Mutating an antibody Fv against an ArsR/SmtB family transcription factor

The target is a bacterial transcription factor of the ArsR/SmtB family, or possibly one domain of it: MSHAPALTDREMTAIGKALADPRRFRMLREIAVAGTLCCQEMRATHPVSAATISHHMKELEAAGLVEIVRQGKFALLRFRQDTMQRYLGQLTGAFGAPLESCDD

The site combines a helical surface with neighbouring strands and a loop. The binder is an antibody Fv that starts as: VH: DVQLQESGPSLVKPSQTLSLTCSVTGDSITRGWWSWIRKFPGNRLEYMGFVSAYGSTAYNPSLKSRISITRDTSKNQYYLDLNSVTTEDTATYYCANHNMDYWGQGTLVTVSA VL: DIVLTQSPATLSVTPGNSVSLSCRASQSIDKLLHWYQQKSHESPRLLIKYASTLESGIPSRFSGSGSGTDFTLSINSVETEDFGMYFCQQRRDQNKTFGGGTKLEIK

Here is the predicted structure of the unmutated complex.
């Protein structure tokens, strides 16, 4: 049996904030489905400034959702599936039982 | 298990547009990034460009504005258009996913008068 | 553009012997290099990711090494099914250029 440590309330809030921006959410999805993405590819595929992309990547990194791997002057963007799975698991634990449907 | 298959004409006349289709099965094209690559006579490979999971594109600069990669998510297909072809565009054309661990079988396109 | 130079262009080997194939980049690409095999009448097959990570399903006789500008693909105890073309590809840029290839052939 393997355990990841539970996310703190602060960490849960940070992830929620990171996911709330529609542009940042799409960038995260692009990274997640690519597996690994170079920073140049992110810039080529989103119609925003390099500074805006850098801001969003820092927000995702700070939330633990993206790893930025620097190799000299280059950056790779990797999705942190482990963080996402912990987040989803804790949401399920907090809210997981679906309500019974109301009768007619 | 993702599968890719190229289709289109095997012969194109100079100055025309080369148009190819890649049909993807086993996953939705909205859940991946998709590329075109070609192999010239003499075994040289050239990366042509990609389309992202939500439709953004980037192209090999040597192909400049001659290339267009598009998709139809309802048919689960993506496309290559290469304008104003010459005999130097004769090659085997491949579609592949972003990581290039899945490739189509390739289709030879000959550009000849 | 990042230019990848593969050497030798052709390498003749007797099955059972080991070989090394070279790929040299015109500028540093750190470890952002993939290796592919292509046999006659087949599509390319991904062998090695990021200089040294073996792709799932690839035999352990294949290995990769290098960083920066100098990279090596090694094949220990070459088997008859290994003959064909080998290509390196840089993945530092969105224009993911390939090397010119090394043909591995039976001696």
């Amino acid at each position: 049996m393997s355990h990841a440590p539970a996310l703190t309330d602060r960490e849960m809030t940070a992830i929620g904030k990171a996911l709330a921006d529609p542009r940042r959410f799409r960038m995260l999805r692009e990274i997640a489905v690519a597996g690994t993405l170079c920073c140049q590819e992110m810039r080529a595929t989103h119609p925003v400034s390099a500074a805006t992309i850098s801001h969003h990547m820092k927000e995702l990194e700070a939330a633990g959702l993206v790893e930025i791997v620097r190799q000299g002057k280059f950056a790779l963007l990797r999705f942190r599936q482990d963080t996402m799975q912990r987040y989803l698991g804790q949401l399920t634990g907090a809210f997981g039982a679906p309500l019974e449907s109301c009768d007619d | 298990d993702v599968q890719l298959q190229e289709s289109g004409p095997s012969l194109v006349k100079p100055s025309q547009t080369l148009s190819l289709t890649c049909s993807v099965t086993g996953d939705s094209i909205t859940r991946g990034w998709w590329s075109w690559i070609r192999k010239f006579p003499g075994n040289r490979l050239e990366y042509m460009g990609f389309v992202s999971a939500y439709g953004s594109t980037a192209y090999n600069p040597s192909l400049k504005s001659r290339i267009s990669i598009t998709r139809d998510t309802s048919k689960n297909q993506y496309y290559l258009d290469l304008n104003s072809v010459t005999t130097e565009d004769t090659a085997t054309y491949y579609c592949a996913n972003h990581n290039m661990d899945y490739w189509g079988q390739g289709t030879l396109v000959t550009v000849s008068a | 553009d990042i230019v990848l130079t593969q050497s030798p262009a052709t390498l003749s080997v007797t099955p059972g012997n080991s070989v090394s194939l070279s790929c040299r980049a015109s500028q540093s690409i750190d470890k952002l290099l993939h290796w592919y095999q292509q046999k006659s009448h087949e599509s390319p097959r991904l062998l090695i990711k990021y200089a040294s990570t073996l792709e799932s399903g690839i035999p352990s006789r294949f290995s990769g090494s290098g960083s920066g500008t100098d990279f090596t693909l090694s094949i220990n105890s070459v088997e008859t099914e290994d003959f064909g073309m080998y290509f390196c590809q840089q993945r530092r840029d969105q224009n993911k250029t390939f090397g010119g290839g090394t043909k591995l052939e039976i001696k």

Binder residues carry H: for the heavy chain or L: for the light chain, target residues have no prefix, and numbering is sequential along each chain. The site's helices present Arg26, Arg29, Glu30, Val33, Ala34, Gln40, Glu41 and Thr45, among others, while its strands include Thr36, Leu37, Gln71, Phe74 and Leu76. All structures and outcomes are computed, so experiments might show something different. The starting design is the first lead.

1. H:W33V replaces a tryptophan that hydrogen-bonds to Glu30 and lies against Ala34, Leu37, Glu41 and Thr45, while L:D30Y replaces an aspartate touching Gln71. How does this variant bind compared with the current lead? It is predicted to bind more weakly and is set aside. Its position on the target is uncertain, so contacts cannot show which mutation is responsible.

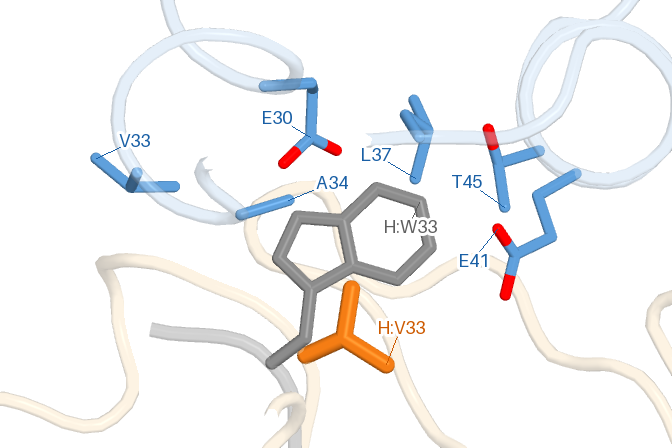
H:W33V overlaid on the earlier pose, with the old side chain gray, the new one orange, and target residues including Glu30, Ala34 and Leu37 blue. These views use one predicted model apiece and draw its polar contacts as dashes; the text goes by what most predictions agree on, which may be fewer bonds.

2. H:H98F changes a histidine resting on Ala34, and L:R92M an arginine resting on Phe74. Is it true that they leave binding unaffected? No, predicted binding rises, and both enter the lead. H:Phe98 reaches Leu37 and Glu41 as well as Ala34, L:Met92 touches Gln71 and Phe74, and H:Asn99 gains a hydrogen bond to the Ala34 backbone. Nonpolar side chains probably suit these partly hydrophobic patches, though neither mutation is tested alone.

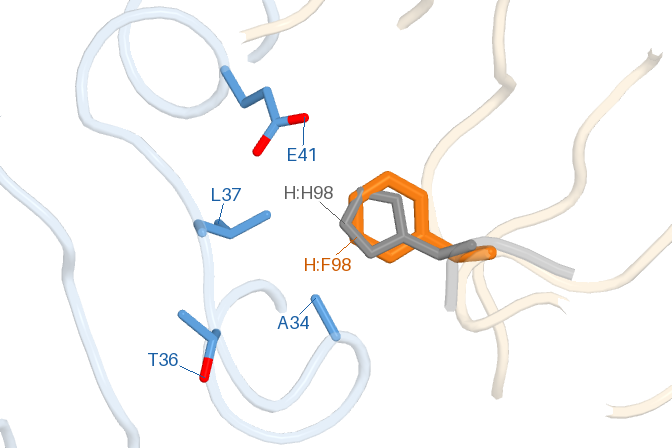
H:H98F beside target residues Ala34, Thr36, Leu37 and Glu41.

3. H:T30V alters a threonine whose backbone hydrogen-bonds to Arg29. Is the binder improved? It appears not; modelled binding worsens sharply, and the threonine stays. No reliable binding geometry emerges. Valine has a similar size and the same backbone groups, so the earlier contact does not explain the loss.

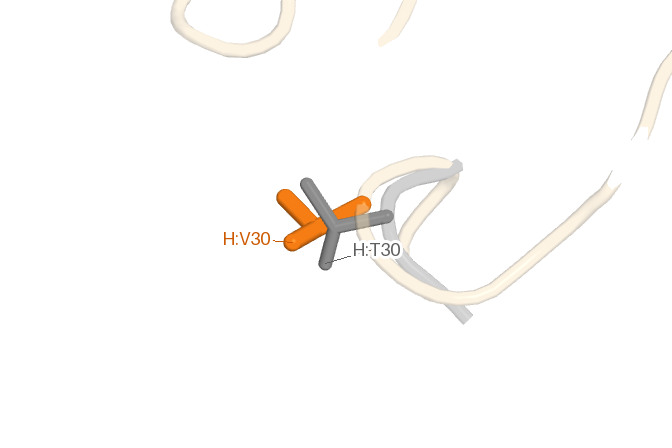
H:T30V overlaid on the earlier pose, with no target residue near enough to draw.

4. L:D30E lengthens the aspartate against Gln71, and L:M92Y replaces the methionine touching Gln71 and Phe74. If you were ordering this variant, should you expect better or worse binding than the current lead? Much worse, by prediction, so neither mutation is kept. The variant cannot be placed with confidence. A rigid tyrosine may fit poorly where methionine can bend, but the glutamate could also contribute.

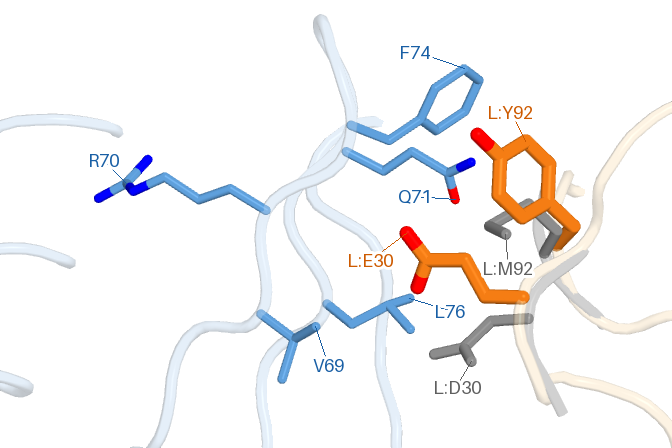
L:M92Y and L:D30E near target residues Val69, Gln71, Phe74 and Leu76.

5. H:S52A removes a hydroxyl bonded to Glu30, and H:S56D replaces a serine that touches Thr45 and hydrogen-bonds to its backbone. True or false: binding changes very little? False; computed binding deteriorates greatly, and the lead stands. With no dependable structure, the cause is conjecture: losing a hydrogen bond and adding negative charge near Glu30 could each be costly.

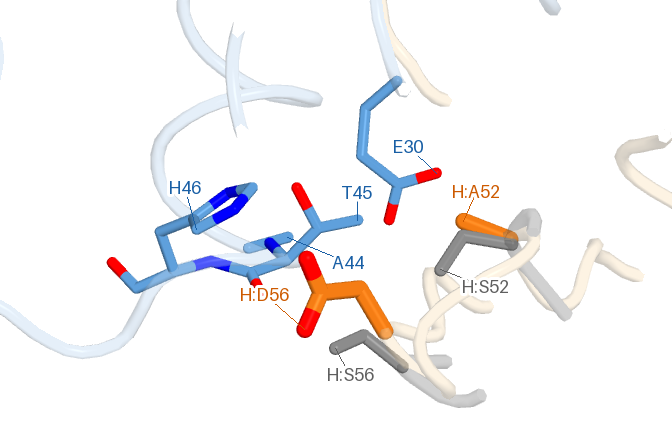
H:S56D and H:S52A overlaid on the earlier pose beside Glu30, Thr45 and His46.

6. H:T57P replaces a threonine that only grazes Ala44, and L:Q94S shortens a glutamine that now lies against Glu41. Does this pair enhance binding? Yes, it enhances predicted binding, and both carry forward. L:Ser94 keeps the Glu41 contact and hydrogen-bonds to Gln40 through its backbone and side chain, while H:Pro57 still just brushes Ala44. The serine's bonds are a plausible reason, although proline might also help by stiffening its loop.

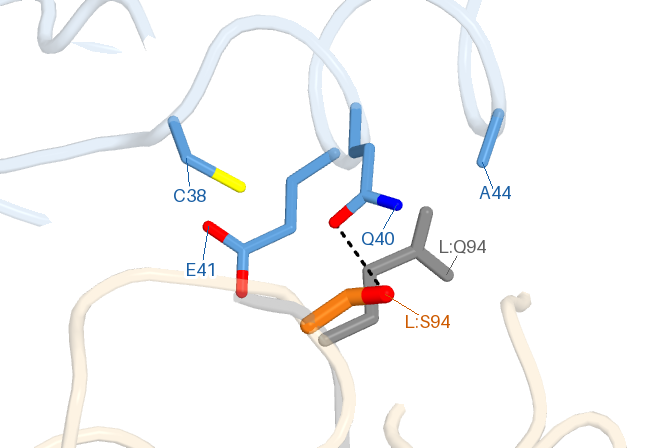
L:Q94S with target residues Cys38, Gln40, Glu41 and Ala44.

7. H:W33L replaces the tryptophan, which hydrogen-bonds to the side chain and backbone of Glu30 and now also covers Val33, Ala34, Leu37 and Thr45. How does binding compare with the current lead? The variant is predicted to bind more tightly and becomes the lead. H:Leu33 touches only Val33, while H:Ser52 gains contact with Thr45 and H:Ala53 loses contact with Val33. These contacts do not readily explain the gain; perhaps a smaller side chain lets neighbouring loops settle more comfortably.

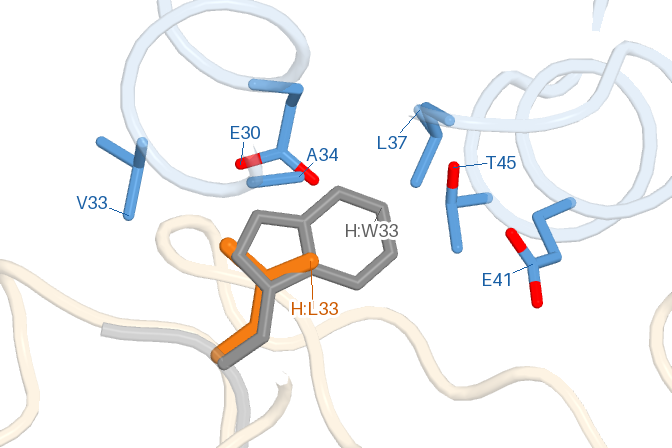
H:W33L among target residues Glu30, Val33, Ala34, Leu37 and Thr45.

8. H:Y54E replaces a tyrosine lying along Arg26, Arg29 and Glu30, and L:M92P replaces the methionine against Gln71 and Phe74. Is it true that binding would stay the same? No, it is expected to drop, and the lead is retained. H:Glu54 forms a salt bridge with Arg26 but sits near the like charge of Glu30. L:Pro92 touches only Phe74, and hydrogen bonds from L:Ser28 to Gln71 and from the L:Ser94 backbone to Gln40 disappear. Repulsion, the light-chain losses or both may outweigh the salt bridge.

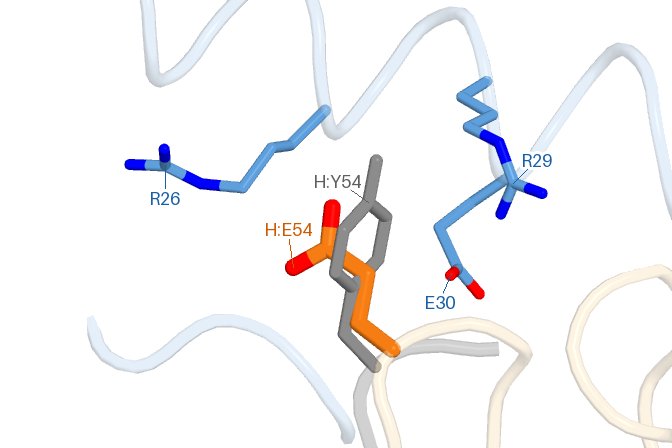
H:Y54E beside target residues Arg26, Arg29 and Glu30.

9. H:F98S removes the ring spanning Ala34, Leu37 and Glu41, and L:Y50L replaces a tyrosine that skims Thr36. Do these mutations improve the binder? Apparently not; predicted binding is far worse, and both are dropped. No trustworthy arrangement is found. A small polar serine probably leaves the phenylalanine's patch uncovered, though the light-chain mutation may share the blame.

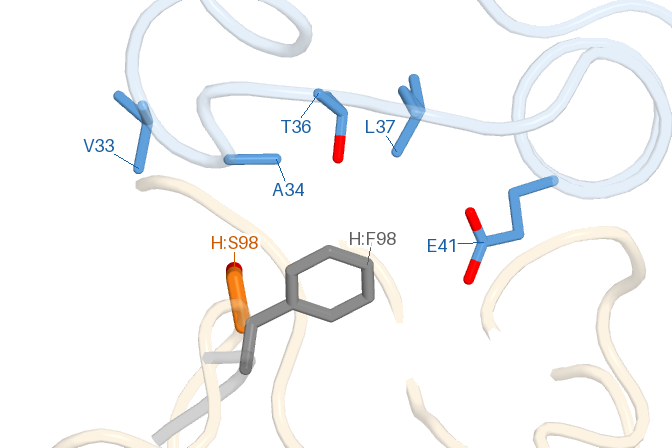
H:F98S near target residues Ala34, Leu37 and Glu41.

10. H:S52N replaces the serine that hydrogen-bonds to Glu30 and touches Thr45. Would ordering this variant get you a better or a worse binder? Neither; predicted binding is about the same, so the lead keeps serine. H:Asn52 preserves those interactions and also presses against Glu30, but that glutamate loses its bond to the H:Ala53 backbone and its contact with H:Tyr54. Gains and losses seem to cancel.

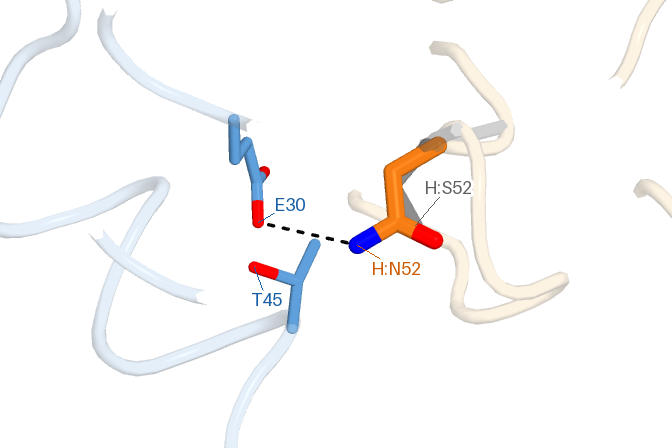
H:S52N with target residues Glu30 and Thr45.

11. H:L33V shortens the leucine against Val33, and H:F98V replaces the phenylalanine over Ala34, Leu37 and Glu41. True or false: this makes little difference to binding? False; modelled binding deteriorates severely, and the lead is unchanged. H:Val33 touches Val33 and Ala34, but H:Val98 reaches only Ala34. The hydrogen bonds from H:Ala53 to Glu30 and from H:Asn99 to Ala34 vanish. Valine may be too short at H:98, although the mutations' effects cannot be separated.

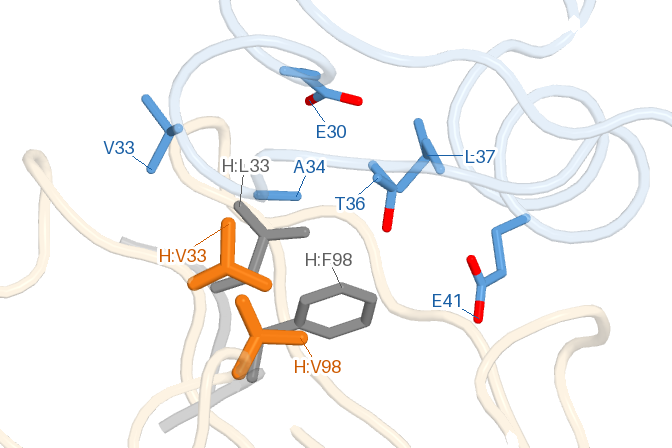
H:F98V and H:L33V near target residues Val33, Ala34, Leu37 and Glu41.

12. H:S52D changes the serine contacting Glu30 and Thr45, and L:M92Y changes the methionine contacting Gln71 and Phe74. Does this variant enhance binding? No, it greatly reduces predicted binding and is discarded. Its placement is unresolved. Aspartate could repel Glu30, but L:Tyr92 also features in the large drop of step 4, so either mutation may be harmful.

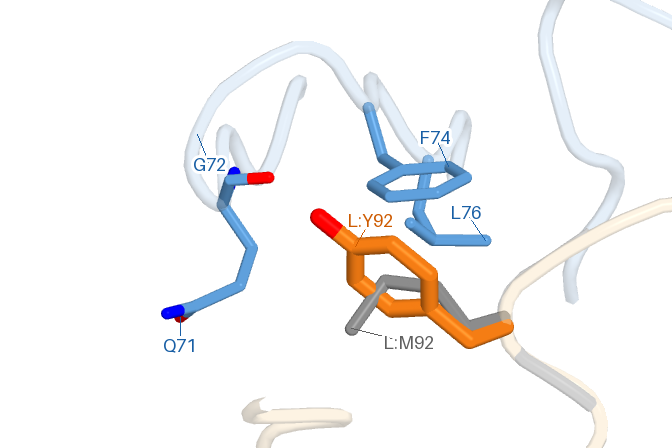
L:M92Y overlaid on the earlier pose beside Gln71, Gly72, Phe74 and Leu76.

13. H:S52K puts lysine in place of the serine at Glu30 and Thr45, and L:Y50S removes the ring that lightly meets Thr36. How does this variant bind relative to the current lead? Far more weakly in the prediction, so it is not adopted. H:Lys52 makes a salt bridge with Glu30 and hydrogen bonds to Thr45 and His46. However, H:Ala53 and H:Ser56 lose their hydrogen bonds, H:Tyr54 leaves Arg29, and L:Ser50 has no lasting target contact. The long lysine may displace its neighbours, or L:Tyr50 may matter more than its faint contact suggests.

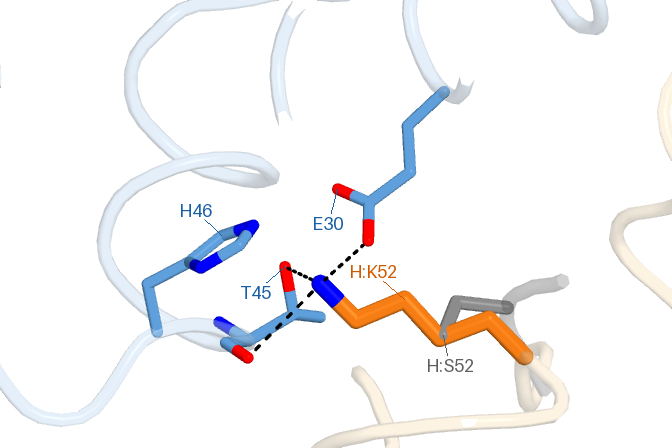
H:S52K beside target residues Glu30, Thr45 and His46.

14. H:F98I exchanges the ring on Ala34, Leu37 and Glu41 for a branched aliphatic side chain. Is it true that binding is unaffected? No, computed binding drops, and phenylalanine stays. H:Ile98 touches only Ala34, the H:Asn99 hydrogen bond shifts to the Val33 backbone, and L:Ser94 loses its backbone bond to Gln40. New contacts from H:Leu33 to Glu30 and H:Ala58 to Glu41 apparently do not compensate. This isolated mutation suggests that H:98 needs reach and shape as well as hydrophobicity.

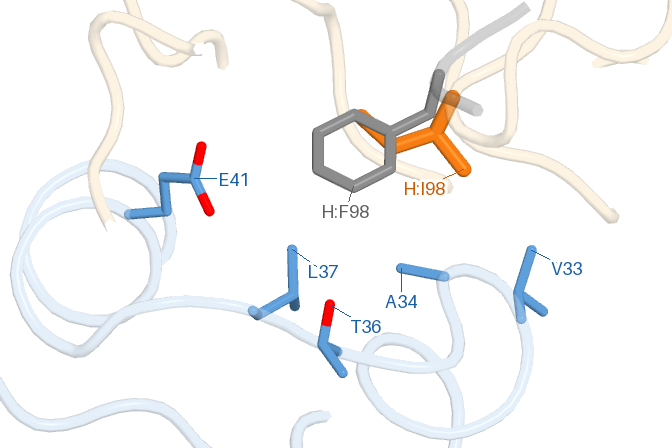
H:F98I with target residues Val33, Ala34, Leu37 and Glu41.

15. H:S52N replaces the serine at Glu30 and Thr45, H:A53L an alanine whose backbone bonds to Glu30, and L:D30S an aspartate now in marginal contact with Val69 and Gln71. Is the binder improved? It appears so; predicted binding strengthens, and all three join the lead. H:Asn52 hydrogen-bonds to Glu30, H:Leu53 rests on Arg29 and Glu30, and H:Tyr54 gains a bond to the Arg26 backbone. The backbone bonds from H:30 and H:53 are lost, and L:Ser30 only grazes Gln71. Since H:S52N alone changes little, the gain probably comes from the leucine's packing, the light-chain serine or the combination.

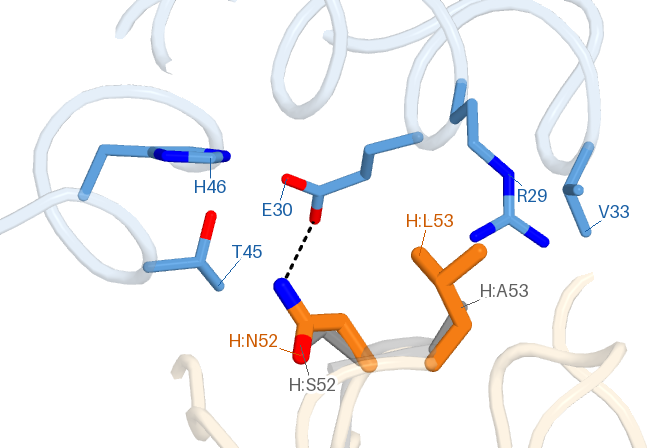
H:S52N and H:A53L near target residues Arg29, Glu30, Val33 and Thr45.

The best design overall comes from step 15 and is predicted to bind far better than the start. It carries H:W33L, H:S52N, H:A53L, H:T57P, H:H98F, L:D30S, L:R92M and L:Q94S: VH: DVQLQESGPSLVKPSQTLSLTCSVTGDSITRGLWSWIRKFPGNRLEYMGFVNLYGSPAYNPSLKSRISITRDTSKNQYYLDLNSVTTEDTATYYCANFNMDYWGQGTLVTVSA VL: DIVLTQSPATLSVTPGNSVSLSCRASQSISKLLHWYQQKSHESPRLLIKYASTLESGIPSRFSGSGSGTDFTLSINSVETEDFGMYFCQQRMDSNKTFGGGTKLEIK

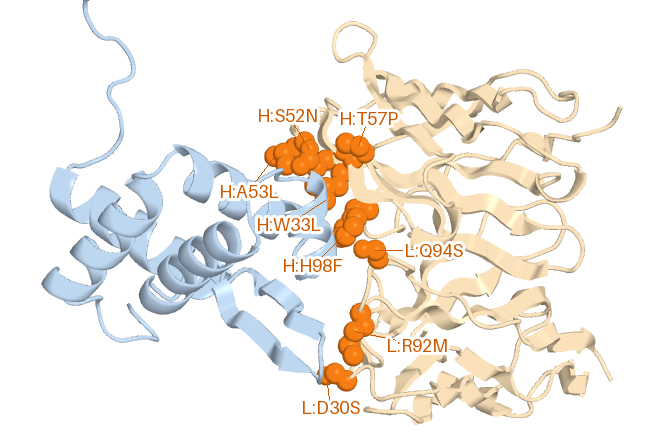
The whole final complex, with the target pale blue, the binder pale orange and side chains that differ from the start as orange spheres.

On the heavy chain, the predictions favor phenylalanine at H:98, spanning Ala34, Leu37 and Glu41, and leucine over tryptophan at H:33, beside Val33. Single mutations support both choices, as well as keeping H:Thr30, whose role is unexplained. Around Glu30 and Thr45, the favored designs use compact, neutral hydrogen-bonding side chains: serine or asparagine at H:52 and serine at H:56. Next to these, H:Leu53 and H:Tyr54 cover Arg29 and Arg26.

On the light chain, the predictions favor designs with flexible, nonpolar L:Met92 against Gln71 and Phe74, small polar L:Ser94 at Gln40, and L:Tyr50 at Thr36, though all this evidence comes from combined mutations. L:Lys96 supplies a salt bridge to Glu41 and is never varied.

The predictions argue against smaller side chains at H:98 and valine at H:30. Less certainly, because other mutations accompany them, they disfavor acidic residues at H:52, H:54 and H:56, lysine at H:52, valine at H:33, tyrosine or proline at L:92, and loss of the ring at L:50. A new salt bridge does not ensure better predicted binding, so check what happens to the contacts around it.